A tryptophan on a helix is the landmark of this binding site, where a hydrophobic patch is bordered by histidines and arginines. The target is an ATP-dependent RNA helicase from Thiocapsa, or possibly one domain of it, and the binder is a nanobody. All structures and binding outcomes described here are computed rather than measured.

Target sequence: MPMTTDISSPEHETLQRLRPEDLEHHVGQLIRRYVTHRSTELAERVVLSIEALYQHPELAPDAERFCAYRRLARHWRWLAHRARNAPVMQS

Starting nanobody: QVQLQESGGGLVQPGGSLRLSCAASGFLFFLAEMSWVRQAPGEGREWVSAIDFDGRVTYYADSVKGRFTIARDNVKNTLYLLMDSLKSDDTAVYYCAREDLGFVDEPVPIIWGQGTQVTVSS

The two are predicted to dock like this:
């Protein structure tokens, strides 16, 4: 059951004004930043960006892509939760 | 299901050109680093070229630099290798490979295609 503030958040709305290809680029850039500078904030921004992309009005429904986005979002929610509760990965 | 399918190989004369394609499905292509690797008869695999997730950074082995061009189309989920000025030393099976950037701190295996044969003979 997806319970997020992302759909109604100002960040979500700003992200959805981007074209899908620009939002895809943004997701990739955030992930690169996370690899070099581990932070809960970056992980949460990745989650928001993936969810905005998956729900983007310009993208056609695709069950296979939907499953892939859900797996990716679950992974990044796990990373964000882990970083908040176990800061060893942040160093 | 993650799949990579190479195509576009064939028999070509020295100095000729070919374009290889790699059709991808079952994963988010825009979060993958893609590469081409080749294997000549009786030899190990040799890395040829790589391209980052959005196509802005490309890398080439010295043996192909200036002759080969890697490209990707993230709308069609397709990777390309444009091969010009082909030589007999380029004869090999060419494979595309995917490294997923999206799953950090998780051992995600590199996925390979079945390969496409390129033969350069006089």
């Amino acid at each position: 059951m997806p319970m997020t503030t992302d759909i109604s958040s100002p960040e979500h709305e700003t992200l959805q004004r981007l074209r899908p290809e620009d939002l895809e680029h943004h997701v990739g850039q955030l992930i690169r930043r996370y690899v070099t500078h581990r932070s809960t904030e970056l992980a949460e921004r990745v989650v928001l960006s993936i969810e905005a992309l998956y729900q983007h009005p310009e993208l056609a429904p695709d069950a296979e892509r939907f499953c892939a986005y859900r797996r990716l979002a679950r992974h990044w929610r796990w990373l964000a939760h882990r970083a908040r509760n176990a800061p060893v990965m942040q160093s | 299901q993650v799949q990579l399918q190479e195509s576009g190989g064939g028999l070509v004369q020295p100095g000729g050109s070919l374009r290889l394609s790699c059709a991808a499905s079952g994963f988010l292509f825009f979060l993958a680093e893609m590469s081409w690797v080749r294997q000549a008869p009786g030899e190990g695999r040799e890395w040829v070229s790589a391209i980052d997730f959005d196509g802005r950074v490309t890398y080439y082995a010295d043996s192909v630099k200036g002759r080969f061009t890697i490209a990707r189309d993230n709308v069609k989920n397709t990777l390309y290798l444009l091969m010009d000025s082909l030589k007999s030393d380029d004869t090999a099976v060419y494979y595309c490979a995917r490294e997923d950037l999206g799953f950090v701190d998780e051992p995600v295996p590199i996925i390979w295609g079945q390969g496409t044969q390129v033969t350069v003979s006089s």

Numbering runs sequentially along each chain, without an antibody scheme. In the nanobody's first binding loop, CDR1, Leu28, Phe30 and Leu31 cover the patch around target Val27, Tyr69 and Leu72. CDR2 faces target His25 and Arg32, while CDR3 reaches target His75 and the landmark Trp76. Each step mutates the working design, meaning the best nanobody so far, and is judged against it.

Is binding to the target preserved in the F30Y/R56K variant?

Prediction: No, it is greatly reduced. Binder Phe30 rests against target Glu24, Val27, Leu53 and Tyr69, and binder Arg56 lies against target His25 and hydrogen-bonds to it. The variant cannot be placed reliably, so any explanation is an inference: tyrosine's hydroxyl may be costly to bury, or lysine may poorly imitate arginine's flat tip.

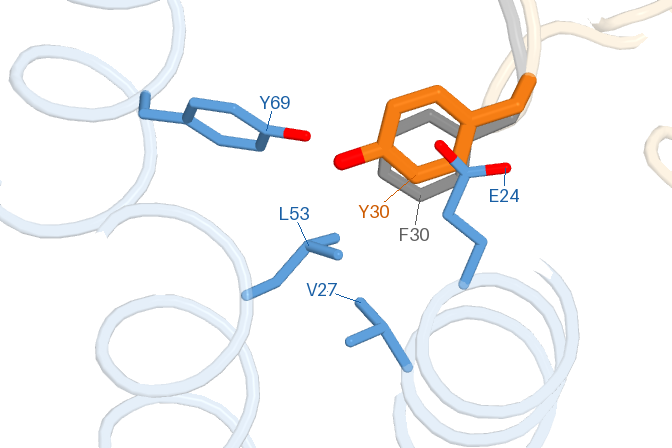
F30Y is overlaid on the working design's pose, with the old side chain gray, the new one orange, and target Glu24, Val27, Leu53 and Tyr69 blue. Throughout, dashed lines are the polar contacts of just the one model drawn; the text counts only contacts that most of the models share.

True or false: relative to the working design, F103Q/E106N would favor binding?

Prediction: False; it would strongly disfavor binding. In CDR3, Phe103 nestles against target Arg71, Leu72 and His75, and Glu106 hydrogen-bonds to that histidine. No dependable pose emerges, perhaps because glutamine lacks the ring's broad face and asparagine has less reach than glutamate.

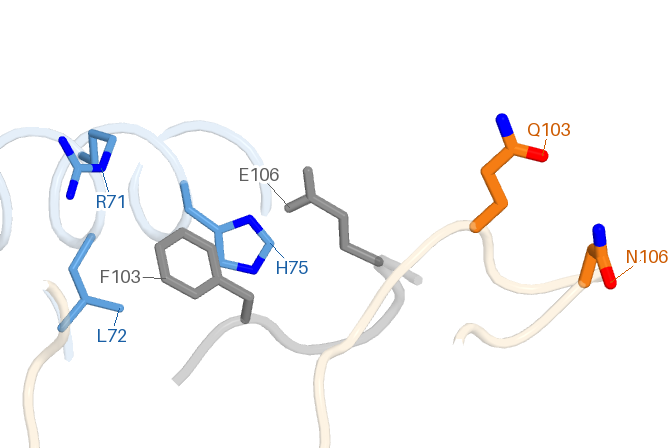
F103Q/E106N is overlaid on the working design's pose beside target Arg71, Leu72 and His75.

What is the binding outcome of D54Y/V104Q?

Prediction: A large reduction. Binder Asp54 hydrogen-bonds to target His25, while binder Val104 sits among target Tyr34, Val35 and Trp76. The new contacts are uncertain, but a polar glutamine plausibly suits that greasy corner poorly, and a bulky tyrosine may not keep the hydrogen bond.

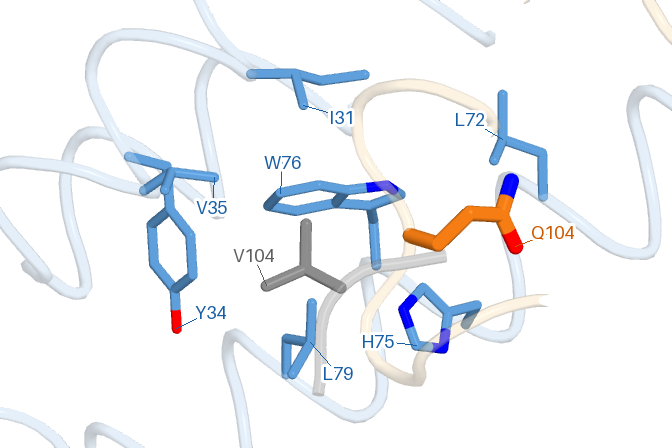
V104Q is overlaid on the working design's pose near target Tyr34, Val35, His75 and Trp76.

Will the target be bound less tightly after F30T/D54N?

Prediction: Yes, far less tightly. The variant finds no convincing position. Threonine is probably too small to fill the space binder Phe30 occupies by target Val27 and Tyr69, and D54N removes a charge beside target His25.

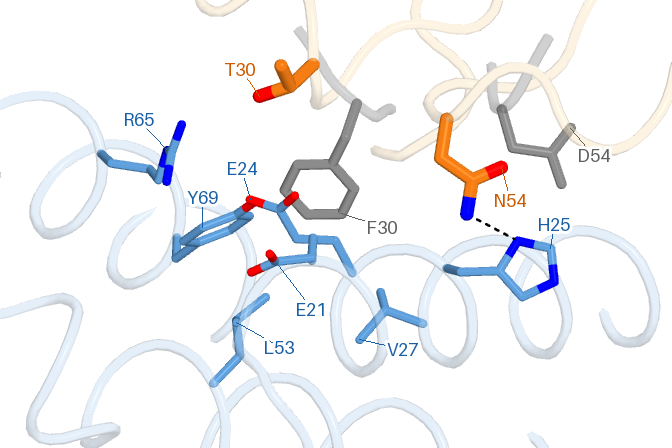
F30T/D54N is shown with target Glu24, His25, Val27, Leu53 and Tyr69.

Would you rate G26N/F30Y as positive, negative or null for affinity?

Prediction: Strongly negative, most likely. Gly26 in CDR1 only grazes target Glu64 and Arg71, whereas binder Phe30 lies in the hydrophobic patch. As in the earlier F30Y step, the pose becomes uncertain. This casts suspicion on the hydroxyl, although neither step tests it alone.

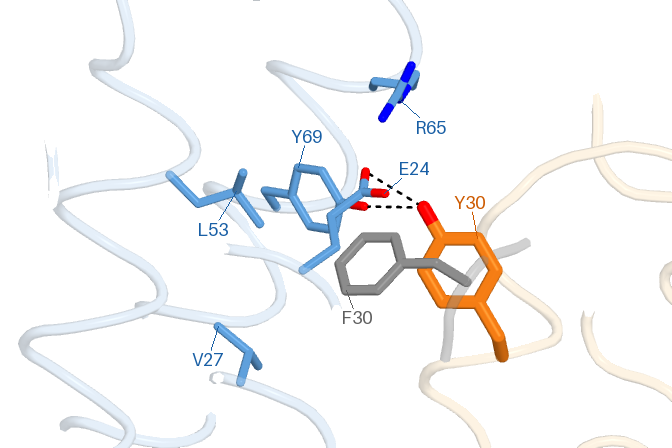
F30Y is shown among target Glu24, Val27, Leu53, Arg65 and Tyr69.

Does the L28I/G102R variant preserve binding?

Prediction: No, binding falls sharply. Binder Leu28 leans on target Ala68, Tyr69 and Leu72, and the backbone of binder Gly102 hydrogen-bonds to target Trp76. The variant gives no trustworthy structure. Isoleucine branches closer to the backbone and may fit differently, while arginine may crowd a spot suited to glycine.

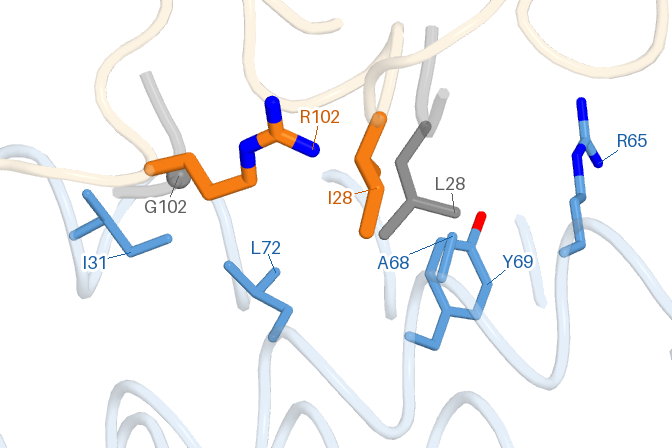
L28I/G102R appears with target Ile31, Ala68, Tyr69 and Leu72.

True or false: L28I/R56E would bind better than the working design?

Prediction: False; it would bind much worse. The side chain facing target Tyr69 is again reshaped, and the arginine beside target His25 becomes an acid. With no reliable pose, either mutation could be responsible.

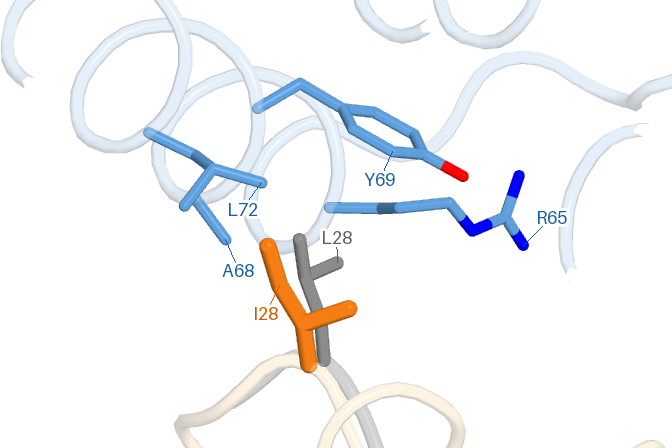
L28I is overlaid on the working design's pose against target Arg65, Ala68, Tyr69 and Leu72.

What does D52N/R56E do to binding?

Prediction: It reduces it greatly. Asp52 in CDR2 forms a salt bridge with target Arg32, which neutral asparagine cannot do. Glutamate may also forfeit binder Arg56's contact with target His25, though the variant's placement is too uncertain to tell.

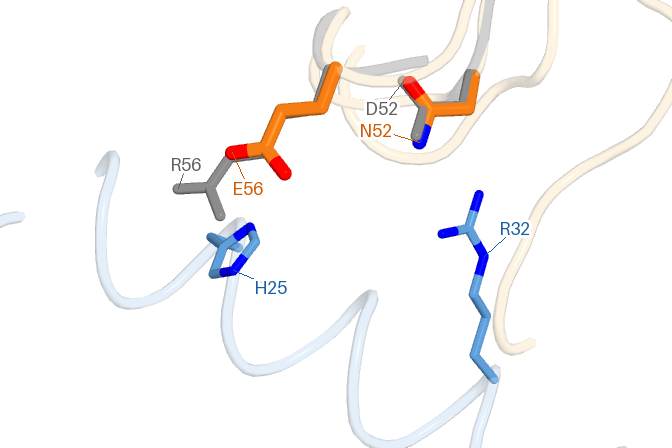
D52N/R56E is overlaid on the working design's pose by target His25 and Arg32.

Will the target be held less tightly after F103V/V104R?

Prediction: Yes, much less tightly. Valine offers less surface than binder Phe103 to target Leu72 and His75. Arginine brings length and charge to binder Val104's hydrophobic niche, near target Arg38. Either could explain why no credible complex is found.

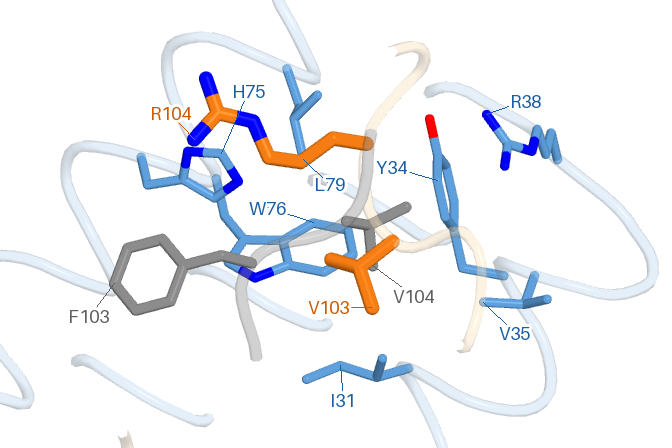
F103V/V104R is shown with target Tyr34, Val35, Arg38, His75 and Trp76.

Is F53W/E99R positive, negative or null for affinity?

Prediction: Positive, most likely. Phe53 in CDR2 lies over target Gly28 and Arg32, and tryptophan keeps those contacts while reaching target His25 and Gln29. A glycine leaves an open spot on a helix, which a broad ring may cover well. Position 99 in CDR3 makes no lasting contact before or after, so the ring is the more visible explanation, though it is not tested alone. Both mutations enter the working design.

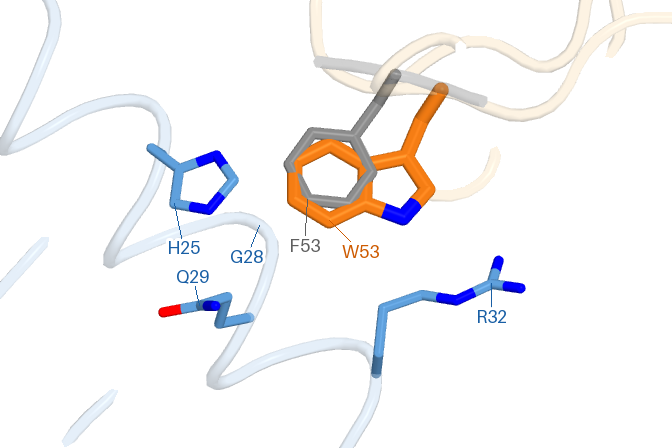
F53W is shown against target His25, Gly28, Gln29 and Arg32.

Is binding preserved with L28F/F103Y?

Prediction: No, it is greatly reduced. Binder Leu28 and Phe103 both touch target Leu72, and enlarging them together leaves the pose unresolved. Crowding or a poorly accommodated hydroxyl could be the cause.

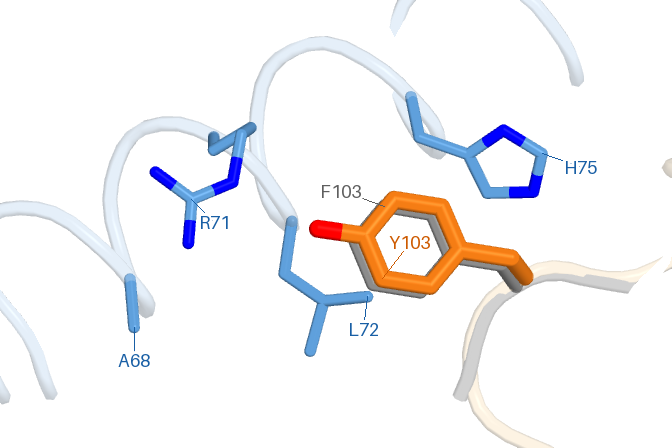
F103Y appears beside target Ala68, Arg71, Leu72 and His75.

True or false: F30L/W53R would favor binding over the working design?

Prediction: False; it would heavily disfavor binding. The binder gives up its ring against target Glu24, Val27 and Tyr69, along with the one over target Gly28. No clear pose remains. Leucine may underfill its space, and arginine may be repelled by target Arg32.

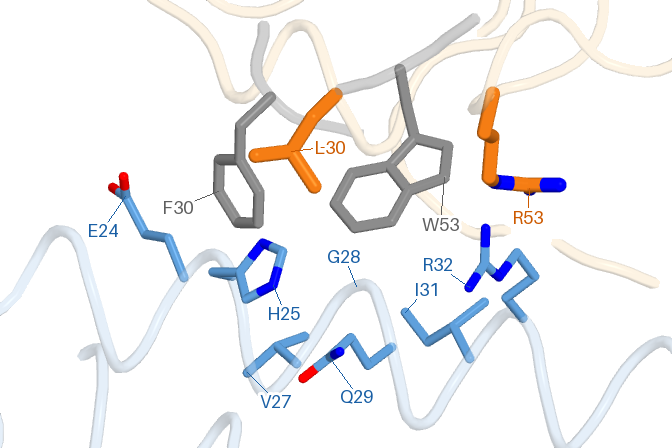
F30L/W53R is shown with target Glu24, His25, Val27, Gly28 and Arg32.

What is the binding outcome of D52R/F103H?

Prediction: A large reduction. The binder's Asp52, paired with target Arg32, becomes a like charge, and its Phe103, against target Leu72, becomes a smaller, more polar ring. Repulsion and poorer packing are both plausible, but there is no dependable structure to check.

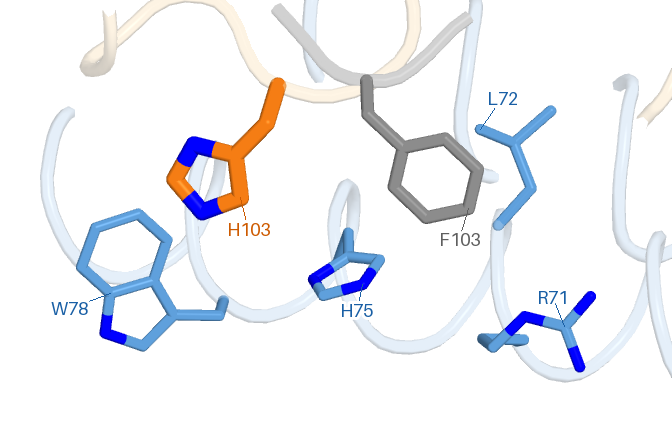
F103H is shown near target Arg71, Leu72, His75 and Trp78.

Will the target be bound less tightly after L28F/W53Q?

Prediction: Yes, less tightly. Binder Phe28 keeps leucine's contacts with target Ala68, Tyr69 and Leu72 and adds Arg65, but neighboring binder Phe30 loses touch with target Tyr69. Binder Gln53 merely brushes target Arg32, leaving the surface that tryptophan covers. These losses appear to outweigh the added contact.

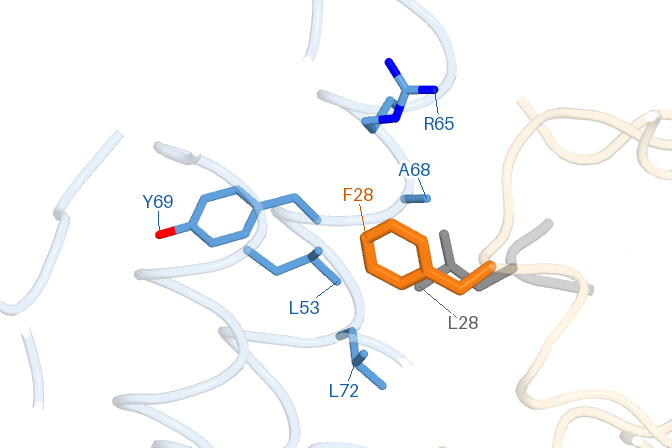
L28F appears among target Leu53, Arg65, Ala68, Tyr69 and Leu72.

How does V57R/L101I rate for affinity: positive, negative or null?

Prediction: Positive, most likely. Position 57 in CDR2 has no persistent target contact as either residue, and position 101 in CDR3 only skims target Ile31 and Arg32 before and after. The contacts do not explain the gain. Both mutations join the working design.

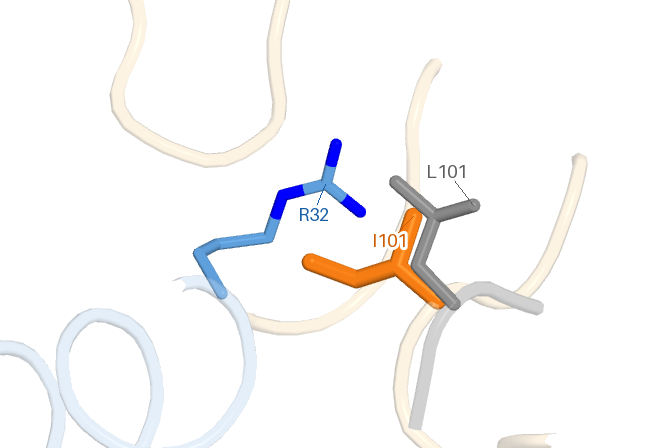
L101I is shown beside target Arg32.

Is binding preserved in the G26I/F103Y variant?

Prediction: No, it drops steeply. Binder Tyr103 stays against target Leu72 and His75 but loses phenylalanine's packing with target Arg71. Binder position 26 gives up its faint contact with target Glu64, which binder Phe27 now rests against. Both F103Y steps fare badly, suggesting that the hydroxyl is unwelcome, though each includes another mutation.

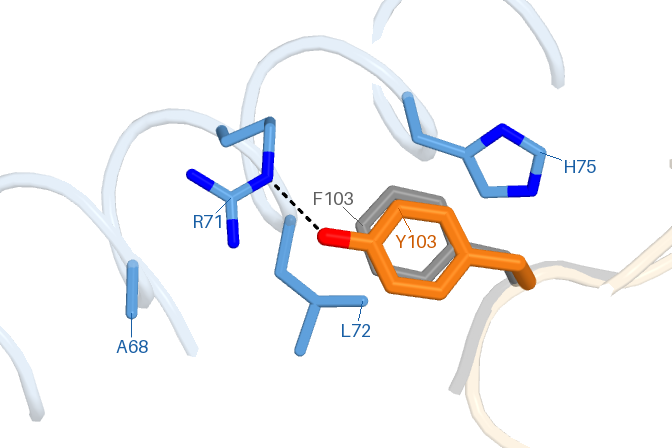
F103Y is shown with target Ala68, Arg71, Leu72 and His75.

True or false: relative to the working design, L31W/G102K would favor binding?

Prediction: False; it would strongly disfavor binding. Binder Leu31 touches target Ile31, and binder Gly102 makes its backbone hydrogen bond to target Trp76. Both replacements are much larger and may not fit, which would account for the lack of a reliable pose.

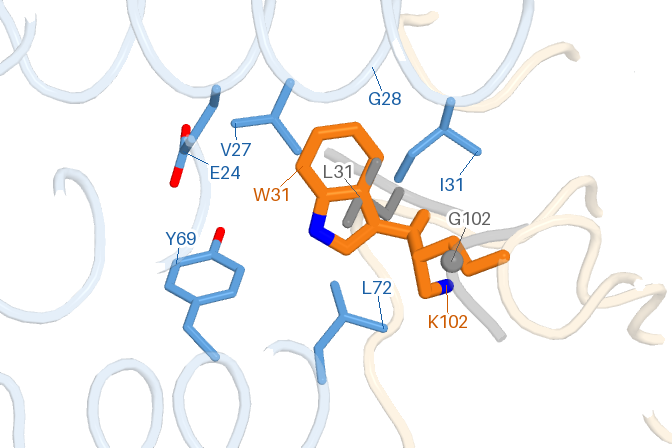
L31W/G102K appears with target Val27, Gly28, Ile31, Tyr69 and Leu72.

The best design overall carries F53W/V57R/E99R/L101I. It is predicted to bind far better than the starting nanobody, with moderate confidence in its modelled interface.

Final sequence: QVQLQESGGGLVQPGGSLRLSCAASGFLFFLAEMSWVRQAPGEGREWVSAIDWDGRRTYYADSVKGRFTIARDNVKNTLYLLMDSLKSDDTAVYYCARRDIGFVDEPVPIIWGQGTQVTVSS

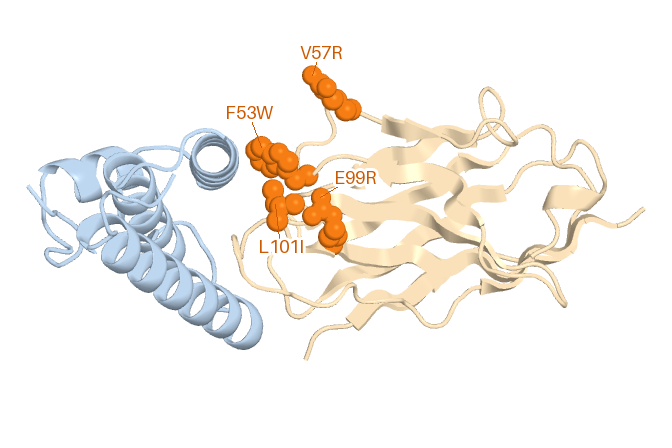
The final complex shows the target in pale blue and the binder in pale orange, with side chains that differ from the start as orange spheres.

For this target, the predictions favor closely fitted hydrophobic side chains. In CDR1, that means Leu28 against target Ala68, Tyr69 and Leu72, Phe30 by target Val27 and Leu53, and Leu31 on target Ile31. In CDR2, they favor a broad ring, Trp53, over target Gly28 and Arg32. In CDR3, they favor Gly102 with its backbone bonded to target Trp76, Phe103 against target Arg71, Leu72 and His75, and a compact Val104 by target Tyr34, Val35 and Trp76.

Binder Asp105 pairs with target Arg38 and Arg82, suggesting that an acid suits it, although it is never varied. Binder Arg57, Arg99 and Ile101 accompany predicted gains without a clear interface role. The starting polar contacts of binder Glu33, Asp52, Asp54, Arg56 and Glu106 do not feature in the final interface, so their importance is less certain.

Because mutations come in pairs, blame for any one is tentative. Still, the predictions argue against hydroxyls or smaller side chains at binder positions 30 and 103, reshaping Leu28, added bulk at 31 and 102, flexible polar residues at 53 and 104, and charge reversals at 52 and 56.